A phenylalanine on a loop, beside a largely nonpolar helical surface, marks this binding site on the electron transport protein SCO1/SenC from Burkholderiaceae. The binder is a 90-residue miniprotein. All structures and effects on binding here are computed by a model, not measured.

Target sequence: MTALTRRKILRATALAVTAAVSPKVYAQHGNMGPVRPPVRLTDVSVVDQTGTTRPLEELLREGVTAVQTIYTGCSSVCPLQGALFGAVQDRMLQARTRYPIRLLSIGIDPFGDVPSALREWLARFNAGPGWDAVTLAPDAVDRTRAELAGRASLPSNIADHSTQVYCFDHNAMLRWRSADFPRVEEVCDVLGALGV

Starting design: NEEKLTRPELSEFMEKLSDFIHDNDLTGEQILDYIQFYEKTKNAGGEPLSEAFFEEYFKNHPEISEEQRQAIREFFQNPEMKELLDKFLQ

Backbone model:
Amino acid sequence: MTALTRRKILRATALAVTAAVSPKVYAQHGNMGPVRPPVRLTDVSVVDQTGTTRPLEELLREGVTAVQTIYTGCSSVCPLQGALFGAVQDRMLQARTRYPIRLLSIGIDPFGDVPSALREWLARFNAGPGWDAVTLAPDAVDRTRAELAGRASLPSNIADHSTQVYCFDHNAMLRWRSADFPRVEEVCDVLGALGV
Amino acid sequence: NEEKLTRPELSEFMEKLSDFIHDNDLTGEQILDYIQFYEKTKNAGGEPLSEAFFEEYFKNHPEISEEQRQAIREFFQNPEMKELLDKFLQ
Repeated sequence: MTALTRRKILRATALAVTAAVSPKVYAQHGNMGPVRPPVRLTDVSVVDQTGTTRPLEELLREGVTAVQTIYTGCSSVCPLQGALFGAVQDRMLQARTRYPIRLLSIGIDPFGDVPSALREWLARFNAGPGWDAVTLAPDAVDRTRAELAGRASLPSNIADHSTQVYCFDHNAMLRWRSADFPRVEEVCDVLGALGV
Repeated sequence: NEEKLTRPELSEFMEKLSDFIHDNDLTGEQILDYIQFYEKTKNAGGEPLSEAFFEEYFKNHPEISEEQRQAIREFFQNPEMKELLDKFLQ
């Protein structure tokens, strides 16, 4: 009785431990969690949805910003990144925080992510004030993507379509990187903590 | 006539979707592929959510466990979730 009971207990315990070391760790291919020390991006010029050119760092200093990278020109582009920001917007852009909460979608295809395509992207997801979209210059794309991710490359193909969210404080310092397709509540909690 | 998602519906859709992904140890790529295959099937006049549809999706994602397969079926066959997804893809 005792030996058989121990085997059943150990198998159940081993299964629980295996579940605790779950596929979530294996499904997450980028750096994630708090960024220590905080990272300042190499500043670059961007063009927003109105066609206005301005420094990216200036835009990031306007508040506490959640950042995503997007690709607007793909006919089969998954719109989930836009939906994610739409959900965050509905919870956060009316929040009463010390620093304004902002959302920024960074287009990584400079030939397709022209101002009109950025406007269409924003309109598709009901973007309101405080959610902007910008396009990087062609020579800034790879460096900016690498600095956001904190890696030169990933071991899987998912890196080319990052669905991470990157949260910046009001001093334009990168403070947090999400998992892919993070929980909306988690993004909102990070923004709220940074916006105090 | 299908209606576009309102802001509250967009929030509800994405909150449910992101929680579903992480609650079931799925990846964004797996669910992105699901939604793209759903849209492609629908646009071709096929039958999304049929047994043939799910069998083809799981054939292309052999890493998805039987428990995860059941969770995917239940989540996307839910009529409220189906309505939100269909509005999202409009």

Binder helix 1 runs across the target's Leu80, Ala83, Leu84 and Ala87 to the loop bearing that phenylalanine, Phe181. Helices 2 and 5 also reach target Leu80. Each trial mutates the working design, the best binder so far, and is compared with it.

Trial 1 is Ser18Thr, in helix 1, where the serine only grazes the target from Phe181 to Val184. The variant is predicted to bind far more tightly and becomes the working design. In a shifted pose, Thr18 rests against target Pro182 and hydrogen-bonds to the Val184 backbone. The added methyl probably supplies packing while helping to orient the hydroxyl.

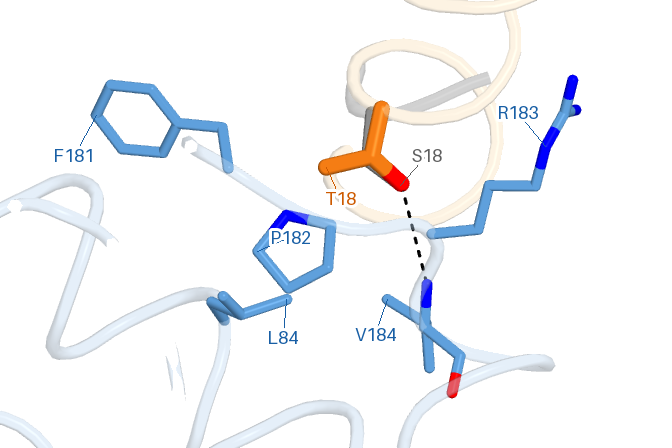
Ser18Thr beside target Leu84 and Phe181 to Val184, with the old side chain gray, the new one orange and target residues blue. In every panel, a dashed line is a polar contact in that particular model; some don't hold up in repeat predictions, and the text doesn't count them.

Trial 2 makes Phe13Gln/Asp23Asn in helix 1. Phe13 brushes target Leu80, and Asp23 forms a salt bridge with target Arg183. The pair is predicted to impair binding and is dropped. Gln13 has no lasting contact and Asn23 only hydrogen-bonds to Arg183, although a shift brings binder Ile21 onto target Phe181. Lost charge pairing, lost nonpolar surface or both could be responsible.

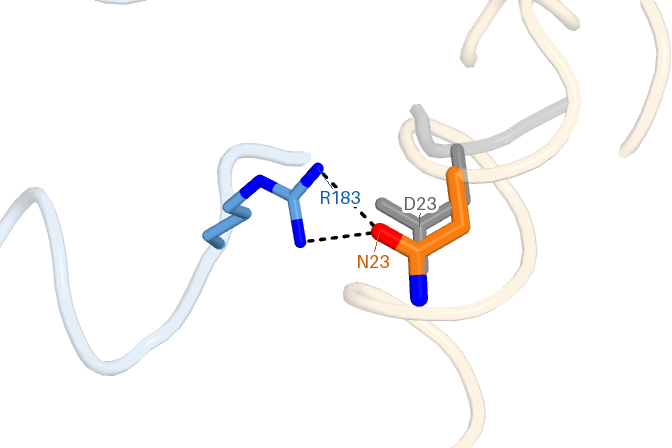
Asp23Asn with target Arg183.

In trial 3, Glu3Lys/Gln36Glu alters a loop residue with no stable target contact and a helix 2 glutamine lying against target Ser76. Predicted binding is essentially unchanged, so the working design stands. Lys3 also finds no partner. Glu36 adds a hydrogen bond to Ser76, which may merely replace one to water.

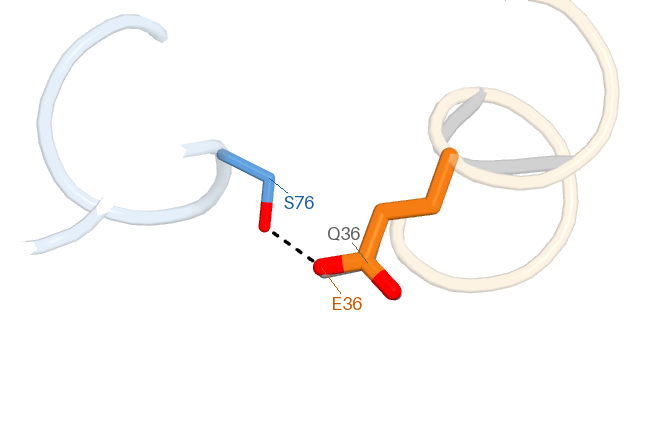
Gln36Glu near target Ser76, with the old binder overlaid on the new pose.

Trial 4 introduces His22Thr/Gly28Leu. His22, in helix 1, hydrogen-bonds to the target backbone at Asp180 and Phe181 and leans on Pro182 and Arg183; Gly28, in helix 2, just reaches Phe181. This is a far poorer predicted binder and is discarded. The model cannot place it reliably, so its contacts are unknown. Threonine may be too short for the histidine's bonds, leucine may crowd the site, or both.

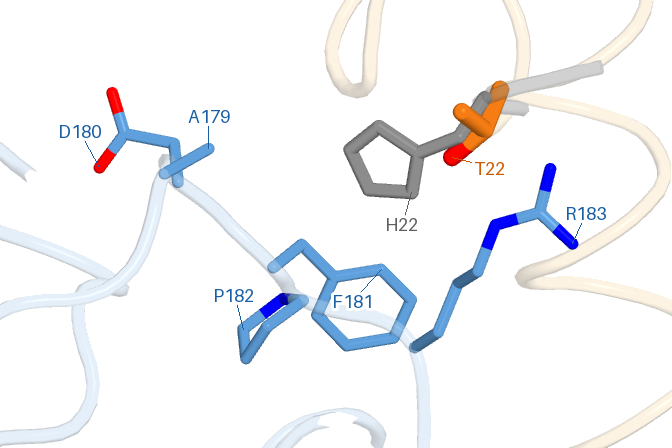
The His22Thr site with target Ala179 to Arg183.

Trial 5 tests Ser11Val in helix 1, where the serine sits against target Ala87 and hydrogen-bonds to Asp90. The variant underperforms in silico and is not kept. Val11 touches both residues but cannot make the bond, and the pose shifts. In this background, the extra nonpolar surface apparently does not compensate.

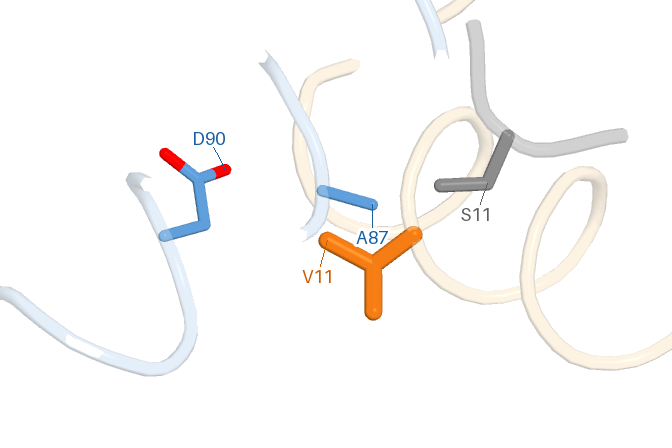
Ser11Val with target Ala87 and Asp90.

Trial 6, Glu15Lys/Thr18Lys, stays on helix 1. Glu15 pairs with target Arg91 and touches Val184, while Thr18 holds target Pro182 and the Val184 backbone. Binding is predicted to be much weaker, and neither mutation is retained. No dependable pose emerges. Lysines near target Arg91 and Arg183 could be repelled, and a long chain may not fit the threonine's niche.

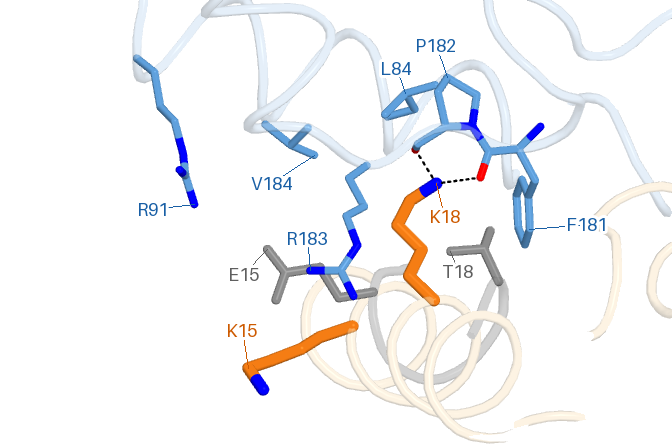
The Glu15Lys/Thr18Lys sites with target Leu84, Arg91 and Phe181 to Val184.

Trial 7 enlarges two helix 1 residues with Leu10Phe/Met14Tyr. Both originally contact target Ala83, and Met14 also meets Leu84. The variant is predicted to bind far worse and is set aside. Phe10 reaches target Phe125, and Tyr14 adds Leu80, Phe181, Val184 and a bond to the Pro182 backbone. However, the binder moves, losing the hydrogen bonds from Ser11 to target Asp90 and from His22 to Asp180, along with Thr18's packing against Pro182. The rings plausibly push the helix out of place.

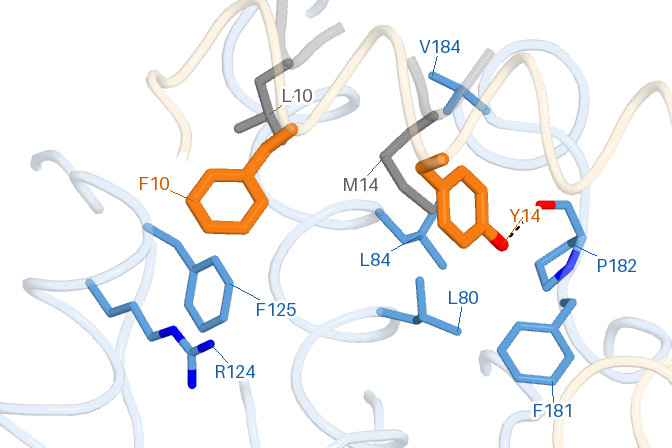
Leu10Phe/Met14Tyr among target residues including Leu80, Leu84, Phe125, Phe181 and Pro182.

Trial 8 is Asp19Asn/Leu32Gly. Asp19, in helix 1, forms a salt bridge with target Arg183, and Leu32, in helix 2, lies on target Ser76 and Val77. The variant performs about equally in silico and is not adopted. Asn19 hydrogen-bonds to Arg183, Gly32 only skims Ser76 and Leu80, and binder Ser11 loses its bond to target Asp90. Neither the charge nor the large side chain seems essential, though opposing effects could cancel.

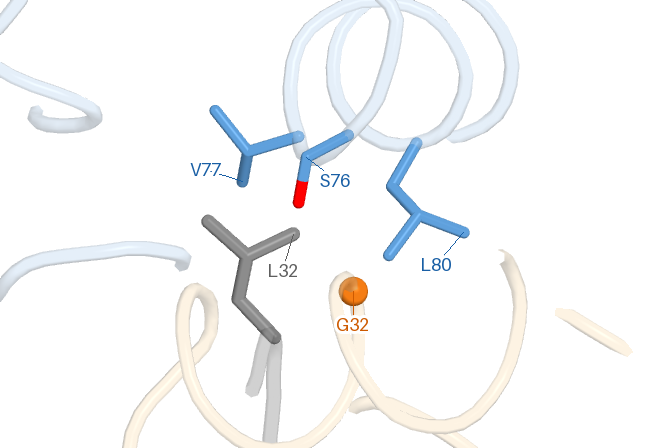
Leu32Gly with target Ser76, Val77 and Leu80.

In trial 9, Leu17Trp/Gln36His replaces a helix 1 leucine in faint contact with target Leu80 and the glutamine against target Ser76. The result is a poorer predicted binder, leaving the working design in place. His36 hydrogen-bonds to Ser76 and meets Val77, while Trp17 still hardly reaches Leu80. These contacts do not explain the decline.

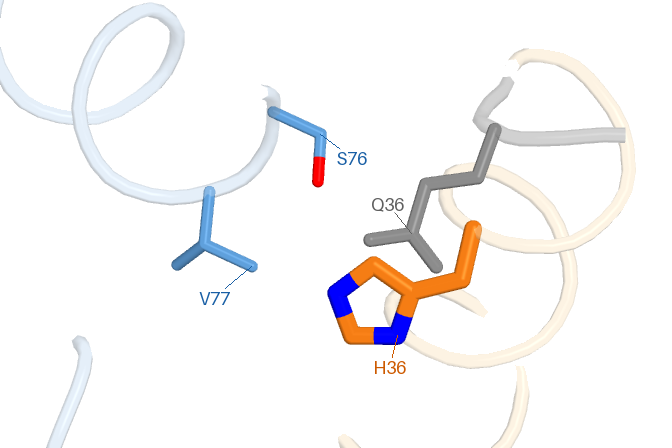
Gln36His with target Ser76 and Val77.

Trial 10 combines Ser11Val/Asp19Asn, replacing the serine that contacts target Ala87 and Asp90 and the aspartate paired with target Arg183. Together they are predicted to improve binding, and both enter the working design. Val11 lies against Ala87 and Asp90, Asn19 hydrogen-bonds to Arg183, and binder Leu10 gains contact with Ala87. Ser11Val alone is unfavorable and Asp19Asn shows no benefit alongside Leu32Gly, so the gain seems to depend on context, perhaps on how helix 1 settles.

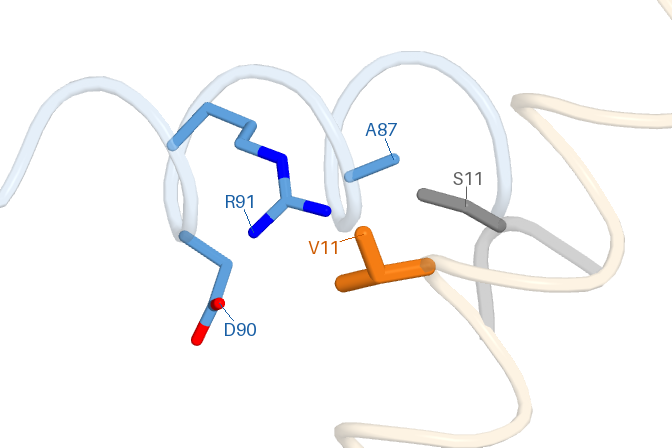
Ser11Val with target Ala87, Asp90 and Arg91.

Trial 11, Leu32Ala, shortens the helix 2 side chain that now rests on target Val77. Predicted binding stays about level, and the leucine remains. Ala32 lightly touches target Ser76, Val77 and Leu80, and the shifted pose loses contacts made by binder Leu10, Phe13 and Gln36. As in trial 8, bulk here appears dispensable.

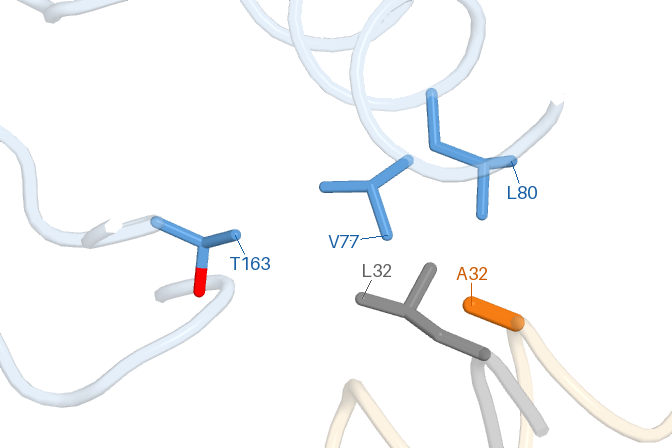
Leu32Ala with target Val77, Leu80 and Thr163.

Trial 12 changes both ends of helix 1 through Arg7Asn/His22Glu. Arg7 contacts target Gly86 and Asp90 and bonds to the backbone of Phe125 and Asn126; His22 bonds to the target's Phe181 backbone and touches Pro182 and Arg183. The variant is predicted to bind far more weakly and is dropped. Asn7 keeps only a hydrogen bond to Asn126, and Glu22 only packing against Arg183. Either loss could matter, and a charged glutamate cannot donate hydrogen bonds as histidine does.

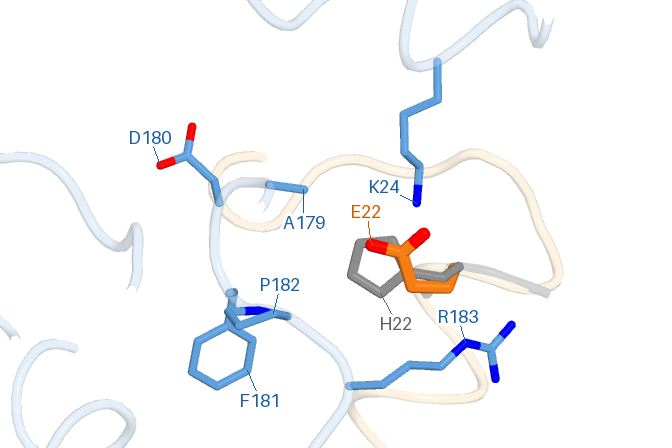
His22Glu with target Lys24 and Ala179 to Arg183.

Trial 13 makes Met14Ala/Phe88Tyr. Met14 covers target Leu80, Ala83 and Leu84, while Phe88, in helix 5, sits on target Pro79 and Leu80. The pair underperforms in silico and goes no further. Ala14 retains only Ala83, whereas Tyr88 adds bonds to the Ser76 and Leu80 backbone. The pose shifts, and binder Thr18 loses its bond to target Val184. The new polar contacts may not make up for the missing methionine.

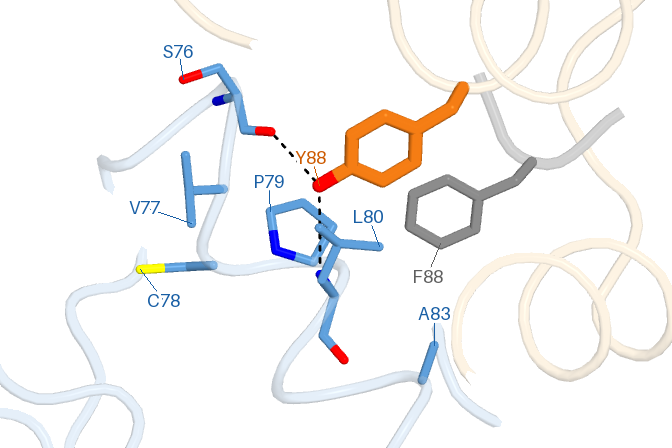
Phe88Tyr with target Ser76 to Leu80 and Ala83.

In trial 14, Glu29Tyr/Phe88Val changes a helix 2 glutamate without a steady target partner and the ring on target Pro79 and Leu80. It is predicted to impair binding severely and is not carried forward. Tyr29 grazes target Asp180, Val88 keeps only Leu80, and Thr18 again loses its backbone bond as the binder shifts. Valine may be too small to brace the interface, though no trial separates the two mutations.

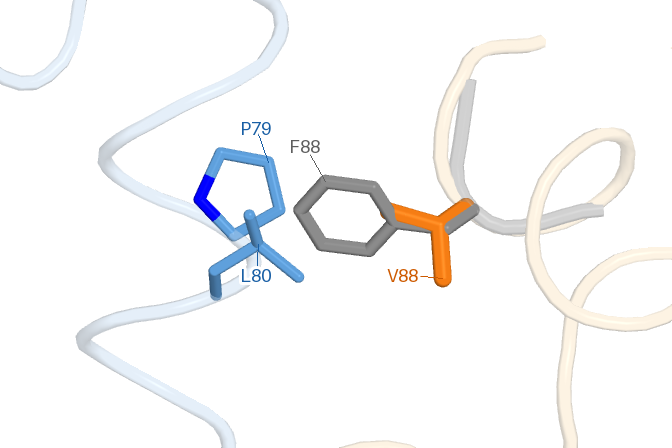
Phe88Val near target Pro79 and Leu80, with the old binder overlaid on the new pose.

Trial 15 is Gly28Val/Leu32Ala in helix 2, where the glycine scarcely meets target Phe181 and the leucine contacts target Val77. The variant is predicted to bind better and becomes the working design. In an adjusted pose, Val28 nestles among target Val77, Leu80, Thr163 and Phe181, and Ala32 meets Ser76 and Val77. Since Leu32Ala alone changes little, the gain probably comes from valine filling this mostly nonpolar hollow, possibly with room made by the alanine.

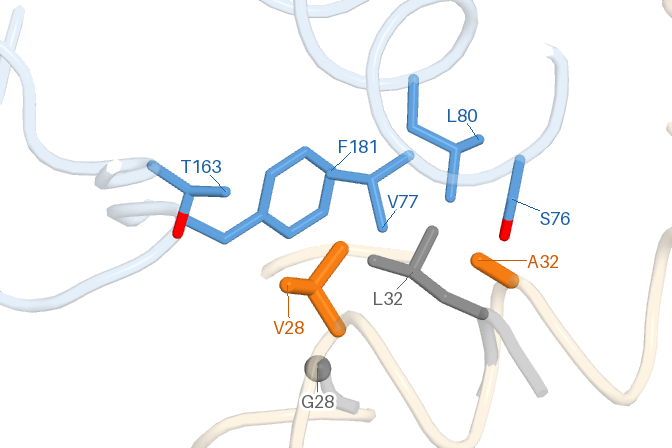
Gly28Val/Leu32Ala with target Ser76, Val77, Leu80, Thr163 and Phe181.

The best design overall carries Ser11Val/Ser18Thr/Asp19Asn/Gly28Val/Leu32Ala. It is predicted to bind far more tightly than the start, with a confidently modelled interface.

Final design: NEEKLTRPELVEFMEKLTNFIHDNDLTVEQIADYIQFYEKTKNAGGEPLSEAFFEEYFKNHPEISEEQRQAIREFFQNPEMKELLDKFLQ

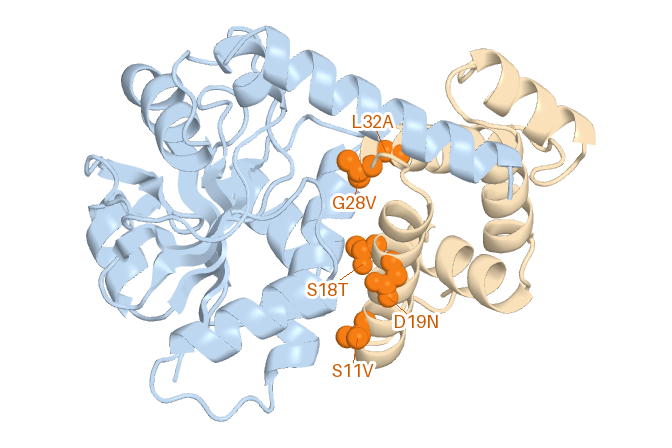
The final complex, with the target pale blue, the binder pale orange and side chains that differ from the start as orange spheres.

The predictions favor a binder that grips the backbone around target Phe181 and surrounds its ring. Threonine at binder position 18 has the clearest support, offering both a methyl and a hydroxyl. Histidine at 22 supplies further backbone bonds, although it is only ever replaced alongside another mutation. Binder Ile21 and a compact Val28 flank the ring, with alanine sufficient at 32.

On the target's helical surface, the favored binder side chains are nonpolar and fitted to the space: Leu10, Met14, Ile35 and an aromatic Phe88. At the edges, binder Arg7, Glu15 and Asp23 complement target Asp90, Arg91 and Arg183, respectively. Valine at 11 is favored only together with Asn19.

The predictions disfavor lysines at 15 and 18, aromatic rings at 10 and 14, and variants that shrink 7, 14, 22 or 88 or neutralize 23, though all this evidence comes from paired mutations. Added contacts appear to be worth little when they displace Thr18 and His22 from the target's loop.